Engineer: The target is the N-terminal domain-containing protein from Bacteroidales, possibly just one domain of it.

Target sequence: METTAKKQISERQLSVIREKRNRLKEISAPFKALVKDGEINTINQGLTALYASQGHSDLKTLRQWNEAGKRVKKGEHALLLWGKPKGRKRREQPEDGREVDSLDFFPICFVFSVDQVEDRRA

Starting minibinder: MKKKLSKEQKELFKLMKRILRKLKKDKGNKIFKEQLKGFKKFYKFIDDKEFKKEVKKAIKEILK

Backbone model:
Amino acid sequence: METTAKKQISERQLSVIREKRNRLKEISAPFKALVKDGEINTINQGLTALYASQGHSDLKTLRQWNEAGKRVKKGEHALLLWGKPKGRKRREQPEDGREVDSLDFFPICFVFSVDQVEDRRA
Amino acid sequence: MKKKLSKEQKELFKLMKRILRKLKKDKGNKIFKEQLKGFKKFYKFIDDKEFKKEVKKAIKEILK
């Protein structure tokens, strides 16, 4: 399912993903700097704190919410996190993922908070 | 309750102060502009006016 479908991503969809990635990279930069200094463990830790300050807690993907019997409310927009690299396991060793442009290897992860979902009807 | 910082806002505020101190240390550094640009978008992302005022005070205090 995923492997073949990924190769069919259009140039338009790639442009939209790139735009969202650029915006996420910008808002991530201060957290990235803190990660480099060892002040926080991950960029997502900072992003999660930001979203929590806006009342968005318990972040899950749409698939995870569906598995929990929930669905996204009408009109809600996904929050963005950095996802795990898909496919090959980055060698199990943290090579030099600390390189500044390593974020280019991470996909965007779309999540929703518990406040953005509701019980699935019937 | 909108008049007071929530627990979650206090947690973010601690991170924001760390960011501001980092920005001060990195001023003039190659990565400073990237951090500042991100912090500004971050700041605009804050929708709670009371929280935003507190962050603005911290900006002036730490970056003075």

Analyst: All structures and effects on binding here are computed predictions, not measurements.

Engineer: Does p.Arg18Lys + p.Phe45Met push the binder's predicted affinity up or down?

Analyst: Up. In helix 1, Lys18 keeps arginine's contact with target Leu34 and salt bridge to Glu39, and also packs against that glutamate. In helix 2, the slimmer Met45 loses target Ile27 but retains Leu50 and a backbone hydrogen bond to Gln54. Either change could be responsible, and this mutant becomes the template.

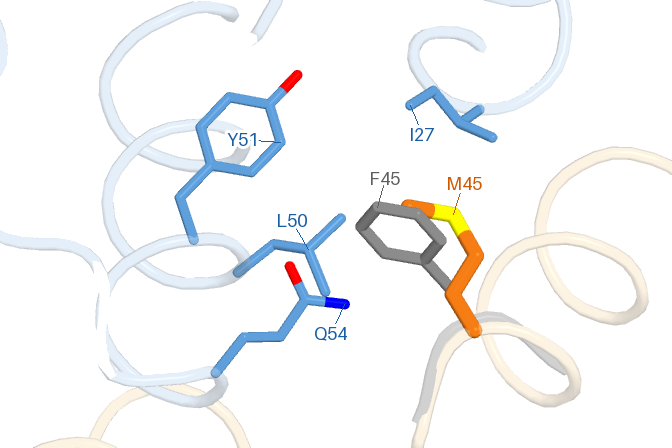
Binder p.Phe45Met near target Ile27, Leu50 and Gln54, with the old side chain gray, the new orange and target residues blue. Throughout, dashed lines are the polar contacts of just the one model drawn; only those that persist from model to model count as bonds in the text.

Engineer: Would p.Lys41Thr + p.Phe51Tyr be a step backward?

Analyst: Yes, predicted binding worsens sharply. Lys41 lies against target Arg23, Glu26 and Ile27, pairing its charge with Glu26; threonine seems too short to reach them. In helix 3, Tyr51 loses phenylalanine's faint touch on target Ser53.

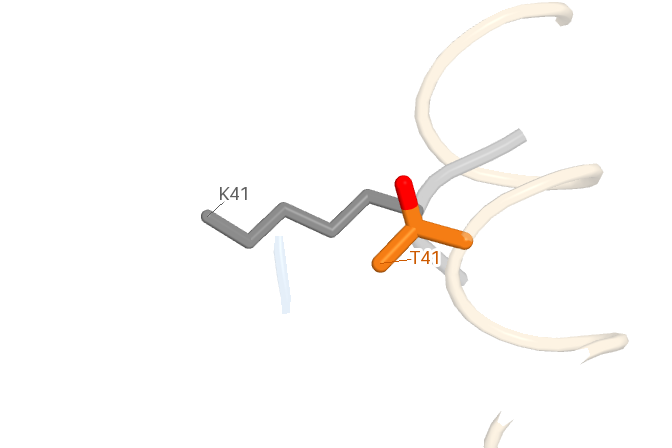
Binder p.Lys41Thr, with the old binder laid onto the new pose and no target residue close enough to draw.

Engineer: Does p.Leu12Met + p.Leu15Met + p.Lys18Tyr + p.Glu34Phe make a weaker binder?

Analyst: Yes, far weaker in the prediction, with no reliable placement on the target. In the template, Leu12 rests on target Ala49, Leu50 and Ser53, while Leu15 and Glu34 only graze the surface. Tyrosine cannot replace Lys18's charge pairing with target Glu39, though any of these changes may contribute.

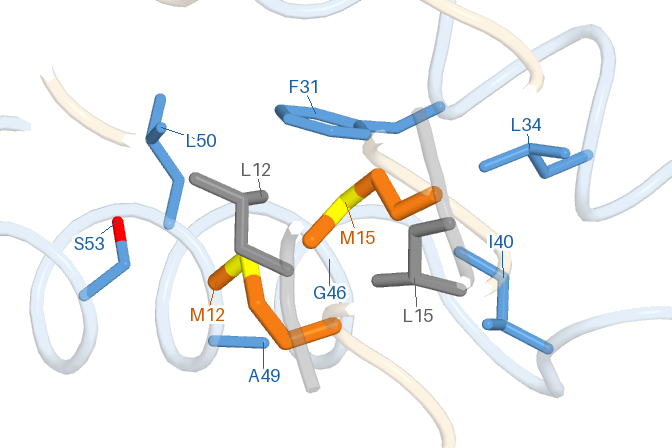
Binder p.Leu12Met + p.Leu15Met near target Phe31, Leu34, Ala49 and Leu50.

Engineer: Is p.Leu12Phe + p.Lys41Met predicted to be the better binder?

Analyst: Yes, predicted better, and it is the new template. Phe12 keeps leucine's contacts, and its larger ring reaches target Phe31. Met41 gives up target Arg23 and the salt bridge but still lies along Glu26 and Ile27. More nonpolar packing may explain the gain, though the credit cannot be divided.

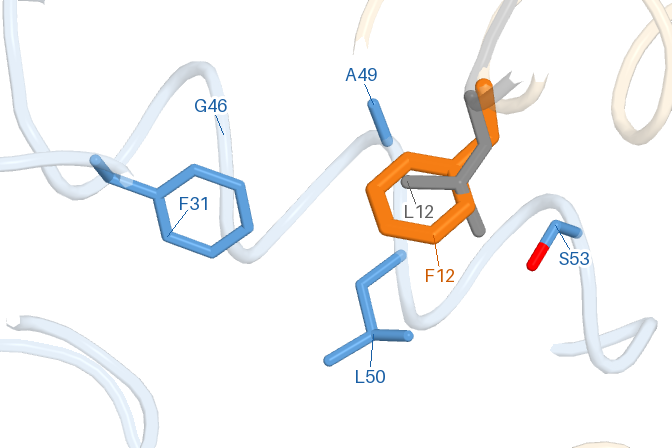
Binder p.Leu12Phe near target Phe31, Ala49, Leu50 and Ser53.

Engineer: Which way does p.Gln9Glu + p.Tyr43Phe move predicted affinity?

Analyst: Neither way, it seems, so the template stays. The similarly shaped Glu9 sits on target Ser53 as glutamine does, and binder position 43 has no lasting contact with either ring. Binder Met41 picks up target Arg23 without evident benefit.

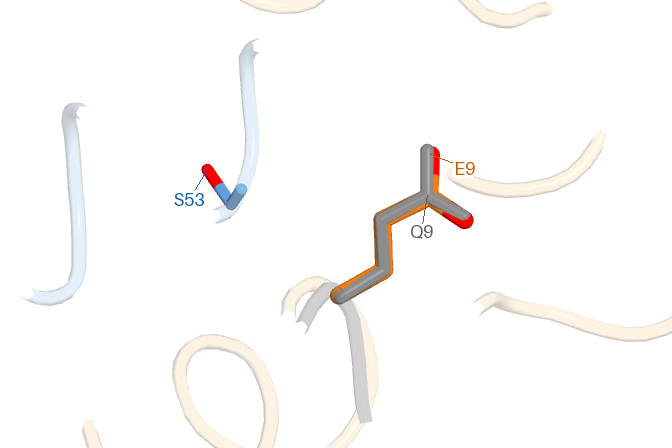
Binder p.Gln9Glu beside target Ser53.

Engineer: Would p.Leu15Ile + p.Phe51Ile set the binder back?

Analyst: Yes, a long way, as modelled. Leu15 now nestles against target Phe31 and Leu34; isoleucine trades Leu34 for Ile40. Ile51 no longer brushes target Ser53, and binder Gln9 and Phe12 lose Ser53 and Phe31 respectively. Branching nearer the backbone may shift helix 1, but position 51 could also matter.

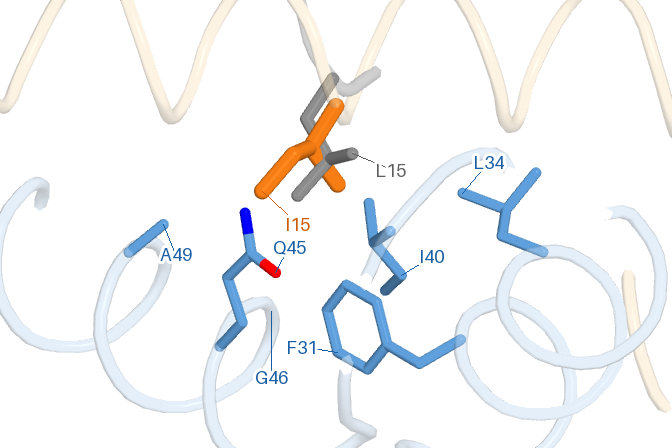
Binder p.Leu15Ile near target Phe31, Leu34 and Ile40.

Engineer: Does p.Glu8Gln + p.Gln9Ser + p.Lys37Asn + p.Met41Tyr weaken binding?

Analyst: Yes, it is predicted weaker. Gln8 still meets target Ala52, but the shorter Ser9 hardly reaches Ser53. Asn37 loses lysine's salt bridge to target Glu26, and Tyr41 contacts Arg23 and Ile27 instead of Glu26 and Ile27. Releasing Glu26 from both positions may be the cost.

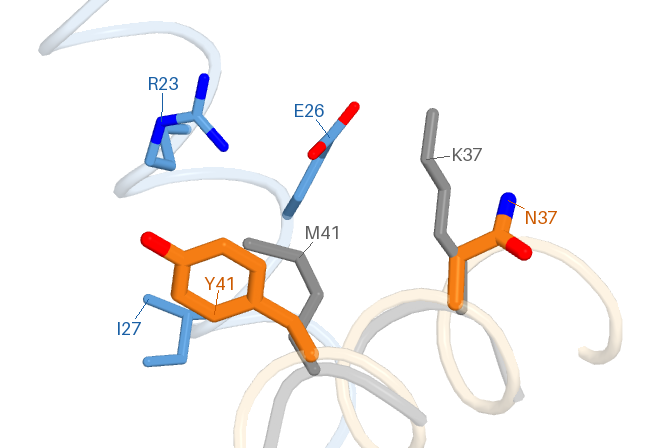
Binder p.Lys37Asn + p.Met41Tyr near target Arg23, Glu26 and Ile27.

Engineer: Is p.Glu8Gln + p.Leu15Ile + p.Lys18Arg + p.Ile19Ser expected to bind better?

Analyst: No, far worse, and its position on the target is uncertain. The template's Ile19 covers target Pro30, Phe31 and Leu34, a greasy patch that small, polar serine should suit poorly. Its neighbour Leu15 changes too. Gln8 and Arg18 look milder, since both make their contacts in earlier designs.

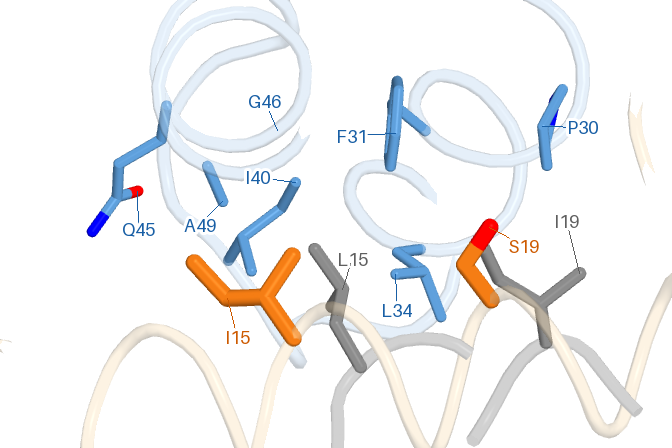
Binder p.Leu15Ile + p.Ile19Ser near target Pro30, Phe31 and Leu34.

Engineer: Up or down for p.Glu8Arg + p.Leu15Pro + p.Gly38Asn + p.Phe51Thr?

Analyst: Steeply down in the prediction, with no convincing complex. Proline probably disrupts helix 1 where Leu15 meets target Phe31 and Leu34. Arg8 reverses a charge beside target Ala52, Asn38 adds bulk where glycine skims Glu26 and Pro30, and Thr51 removes a ring near Ser53.

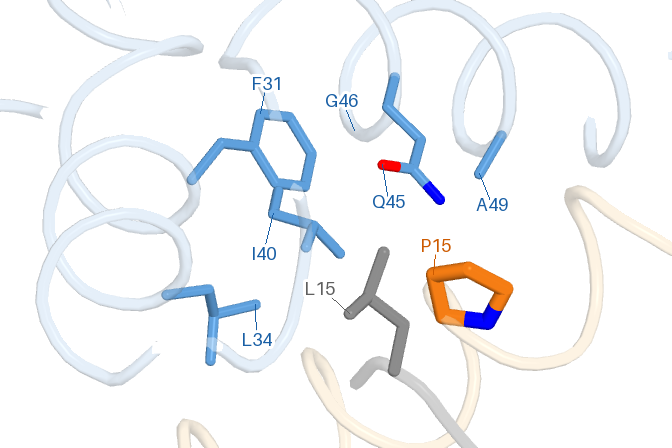
Binder p.Leu15Pro near target Phe31, Leu34 and Ile40.

Engineer: Would p.Phe12Arg + p.Leu15Ala be a step backward?

Analyst: Yes, a large predicted one, leaving no dependable binding arrangement. Arginine brings a charge to the largely nonpolar surface of target Phe31, Ala49 and Leu50, while alanine is probably too small to fill Leu15's place against Phe31 and Leu34.

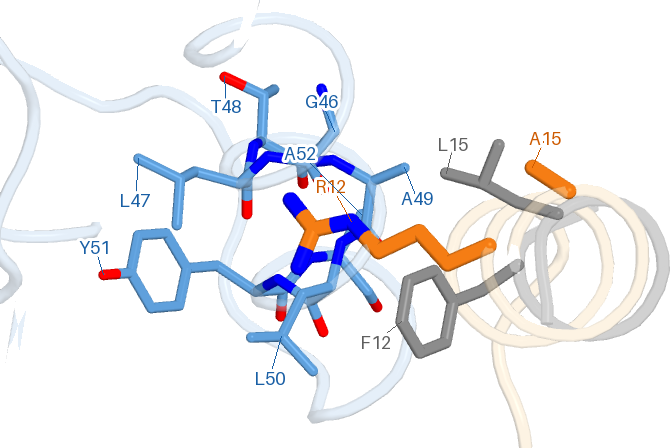
Binder p.Phe12Arg + p.Leu15Ala laid onto the earlier design's pose, near target Gly46, Ala49 and Leu50.

Engineer: Does p.Phe12His + p.Lys37Tyr + p.Phe39Tyr + p.Met45Leu make a weaker binder?

Analyst: Yes, much weaker as computed, and it finds no clear seat. His12 offers a more polar ring to Phe12's hydrophobic site, and Tyr37 cannot form lysine's salt bridge to target Glu26. Tyr39 adds a hydroxyl near target Pro30, and Leu45 alters the side chain on Leu50. No single culprit is isolated.

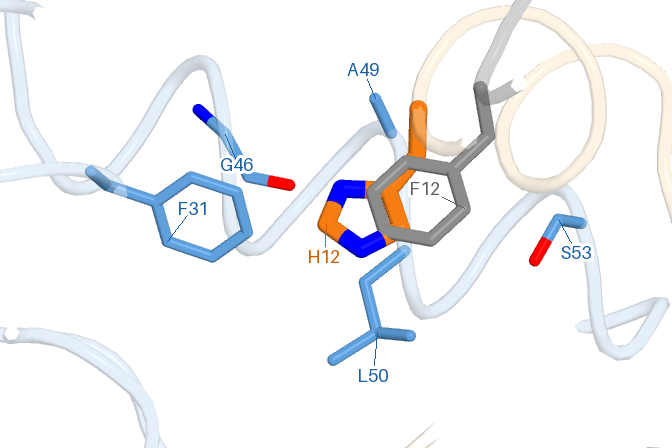
Binder p.Phe12His laid onto the earlier design's pose, near target Phe31, Ala49, Leu50 and Ser53.

Engineer: Is p.Ile19Val + p.Lys22Val predicted to be the better binder?

Analyst: No, predicted far worse, without a trustworthy fit. Val19 has less side chain to offer target Pro30, Phe31 and Leu34. Val22 removes a lysine that lies on target Ala33 and pairs with Asp37. Valine also favors helices poorly, which may compound the loss.

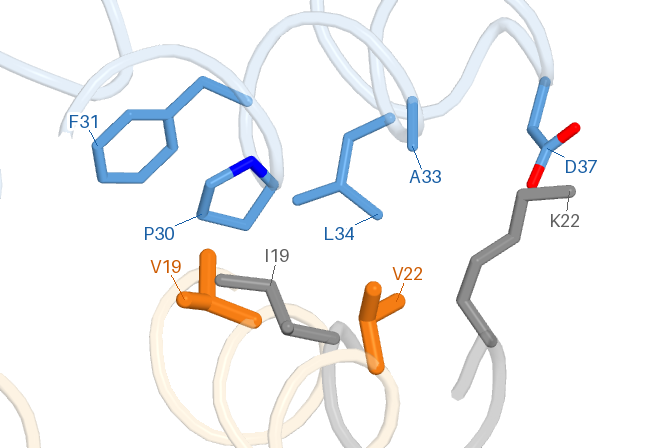
Binder p.Ile19Val + p.Lys22Val near target Pro30, Phe31, Ala33, Leu34 and Asp37.

Engineer: Does p.Leu15Ser + p.Gln35Phe raise or lower predicted affinity?

Analyst: It lowers it greatly, and the docking becomes unreliable. Ser15 withdraws hydrophobic bulk from target Phe31 and Leu34. In helix 2, Gln35 rests on target Ala33, where a rigid ring may be hard to accommodate.

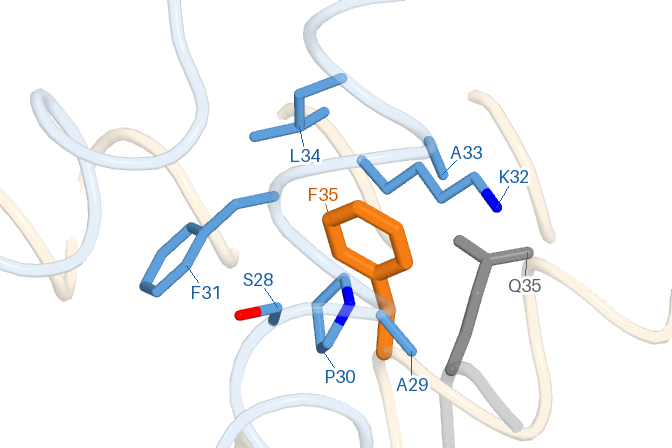
Binder p.Gln35Phe laid onto the earlier design's pose, near target Ala29, Pro30 and Ala33.

Engineer: Would p.Lys18Gly + p.Glu34Asn + p.Gln35Leu + p.Met41Leu lose ground?

Analyst: Yes, a great deal in the prediction, which settles on no credible complex. Gly18 removes the side chain serving target Leu34 and Glu39 and may loosen the helix. The rest alter a light touch near target Ala29, Gln35's contact with Ala33, and Met41's with Glu26 and Ile27.

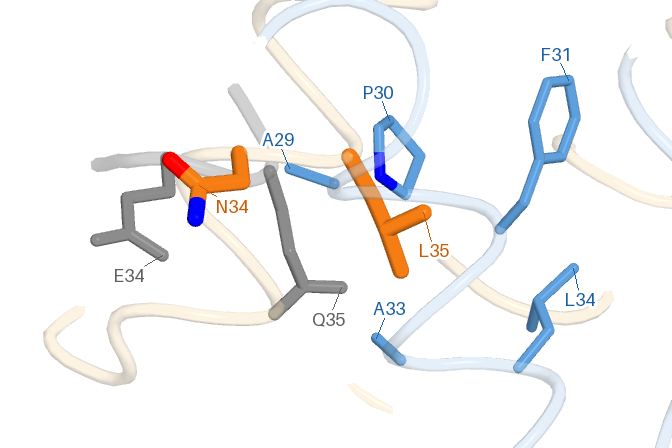
Binder p.Glu34Asn + p.Gln35Leu laid onto the earlier design's pose, near target Ala29, Pro30 and Ala33.

Engineer: Does p.Gln9Glu + p.Glu11Gly + p.Ile31Ser + p.Phe42Ile weaken binding?

Analyst: Not weaker; predicted stronger, in fact, and it becomes the template. Ile42 keeps phenylalanine's hold on target Ile27, Phe31 and Leu50 while dropping Pro30. Glu9 stays on target Ser53, and binder positions 11 and 31 make no consistent contact before or after. A smaller hydrophobe may fit more comfortably, but the contacts alone don't explain the gain.

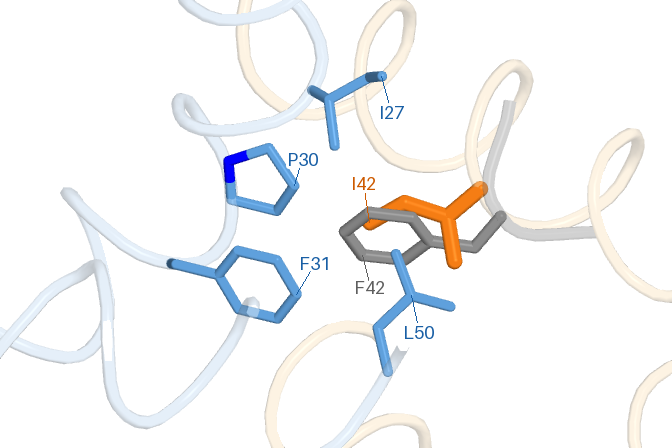
Binder p.Phe42Ile near target Ile27, Pro30, Phe31 and Leu50.

Engineer: Is p.Phe12Ile + p.Lys37Asn expected to bind better?

Analyst: No, predicted comparable, so it is not adopted. Ile12 reaches the same target residues as the ring. Asn37 forfeits the salt bridge to target Glu26, binder Glu9 slips off Ser53, and binder Leu15 and Lys22 lose Leu34. That bridge appears dispensable in this setting.

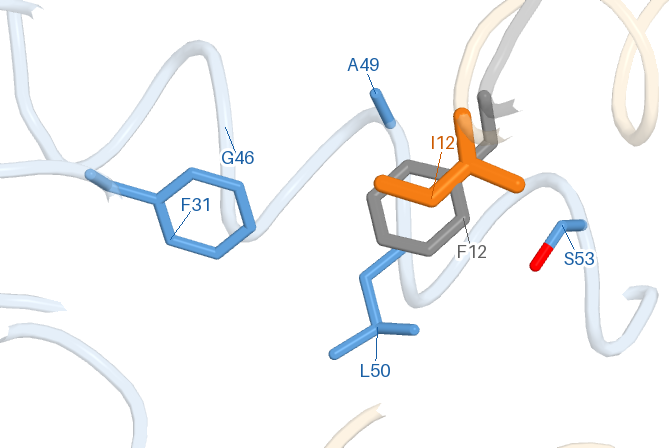
Binder p.Phe12Ile near target Phe31, Ala49, Leu50 and Ser53.

Engineer: Which way does p.Glu9Gln + p.Phe12Leu push predicted affinity?

Analyst: Neither, apparently, and the template stands. Gln9 only brushes target Ser53, while Leu12 keeps Ala49, Leu50 and Ser53 but misses Phe31. Binder Leu15 and Lys22 again lose target Leu34. Position 12 seems not to need an aromatic ring here.

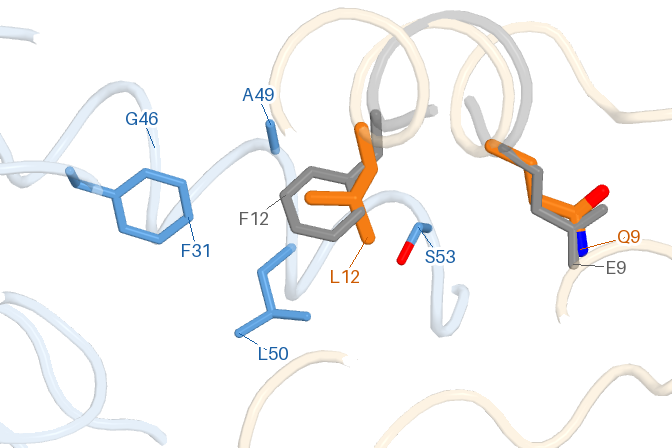
Binder p.Glu9Gln + p.Phe12Leu near target Phe31, Ala49, Leu50 and Ser53.

Engineer: Would p.Glu34Lys + p.Phe51Leu be a step backward?

Analyst: No, the prediction is more like standing still, and the template is kept. Despite the reversed charge, position 34 merely grazes target Glu26 and Ala29 either way, as position 51 does Ser53. Packing shifts elsewhere: binder Leu15 swaps target Leu34 for Gly46, Phe12 loses Phe31, and Lys18 lies less closely against Glu39.

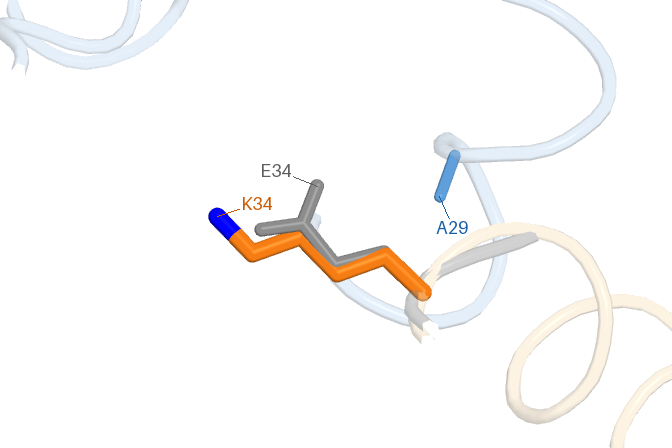
Binder p.Glu34Lys beside target Ala29.

Engineer: Does p.Lys30Arg + p.Met45Arg make a weaker binder?

Analyst: Not weaker, just equivalent as modelled, so the template remains. Binder position 30, in a loop, stays clear of the target. Arg45 loses methionine's packing on target Leu50 but keeps the backbone hydrogen bond to Gln54, which may matter more than the side chain.

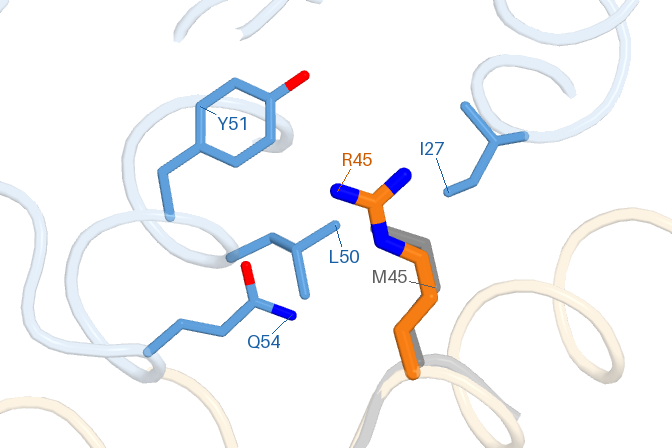
Binder p.Met45Arg near target Ile27, Leu50 and Gln54.

Engineer: Which design is best overall?

Analyst: The standing template, predicted to bind far better than the start, with a confidently modelled interface. It carries p.Gln9Glu + p.Glu11Gly + p.Leu12Phe + p.Arg18Lys + p.Ile31Ser + p.Lys41Met + p.Phe42Ile + p.Phe45Met.

Final sequence: MKKKLSKEEKGFFKLMKKILRKLKKDKGNKSFKEQLKGFKMIYKMIDDKEFKKEVKKAIKEILK

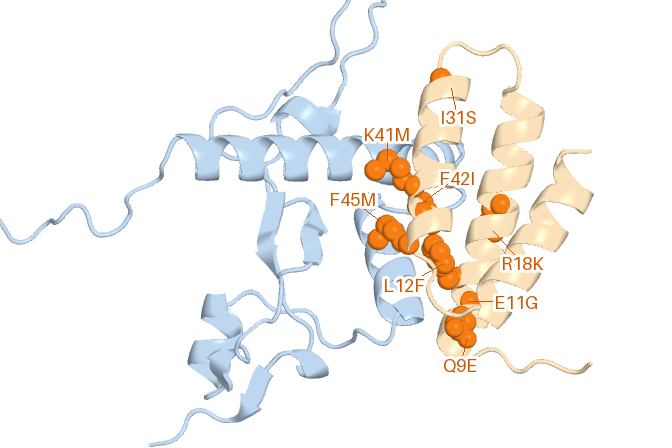
The final complex, with the target pale blue, the binder pale orange and side chains that differ from the start as orange spheres.

Engineer: What does this target want from a binder?

Analyst: The predictions favor hydrophobic cover for target Ile27, Pro30, Phe31, Leu34 and Leu50. On the binder, that means Phe, Ile or Leu at 12, Leu at 15, Ile at 19 and a hydrophobe such as Ile at 42. Flexible Met41 suits the stretch along target Arg23, Glu26 and Ile27, while position 45 supplies a backbone hydrogen bond to Gln54.

Around that core, they favor positive charges facing the target's acids: binder Lys18 toward Glu39, and Lys22 and Lys25 toward Asp37. Binder Lys37 pairs with target Glu26 but seems more negotiable.

They disfavor polar or charged residues at binder position 12, smaller ones at 19 or 41, and uncharged ones at 18 or 22. Every mutant replacing Leu15 is predicted far worse, even with a similar hydrophobe. Since all these changes come in combinations, each preference is an inference.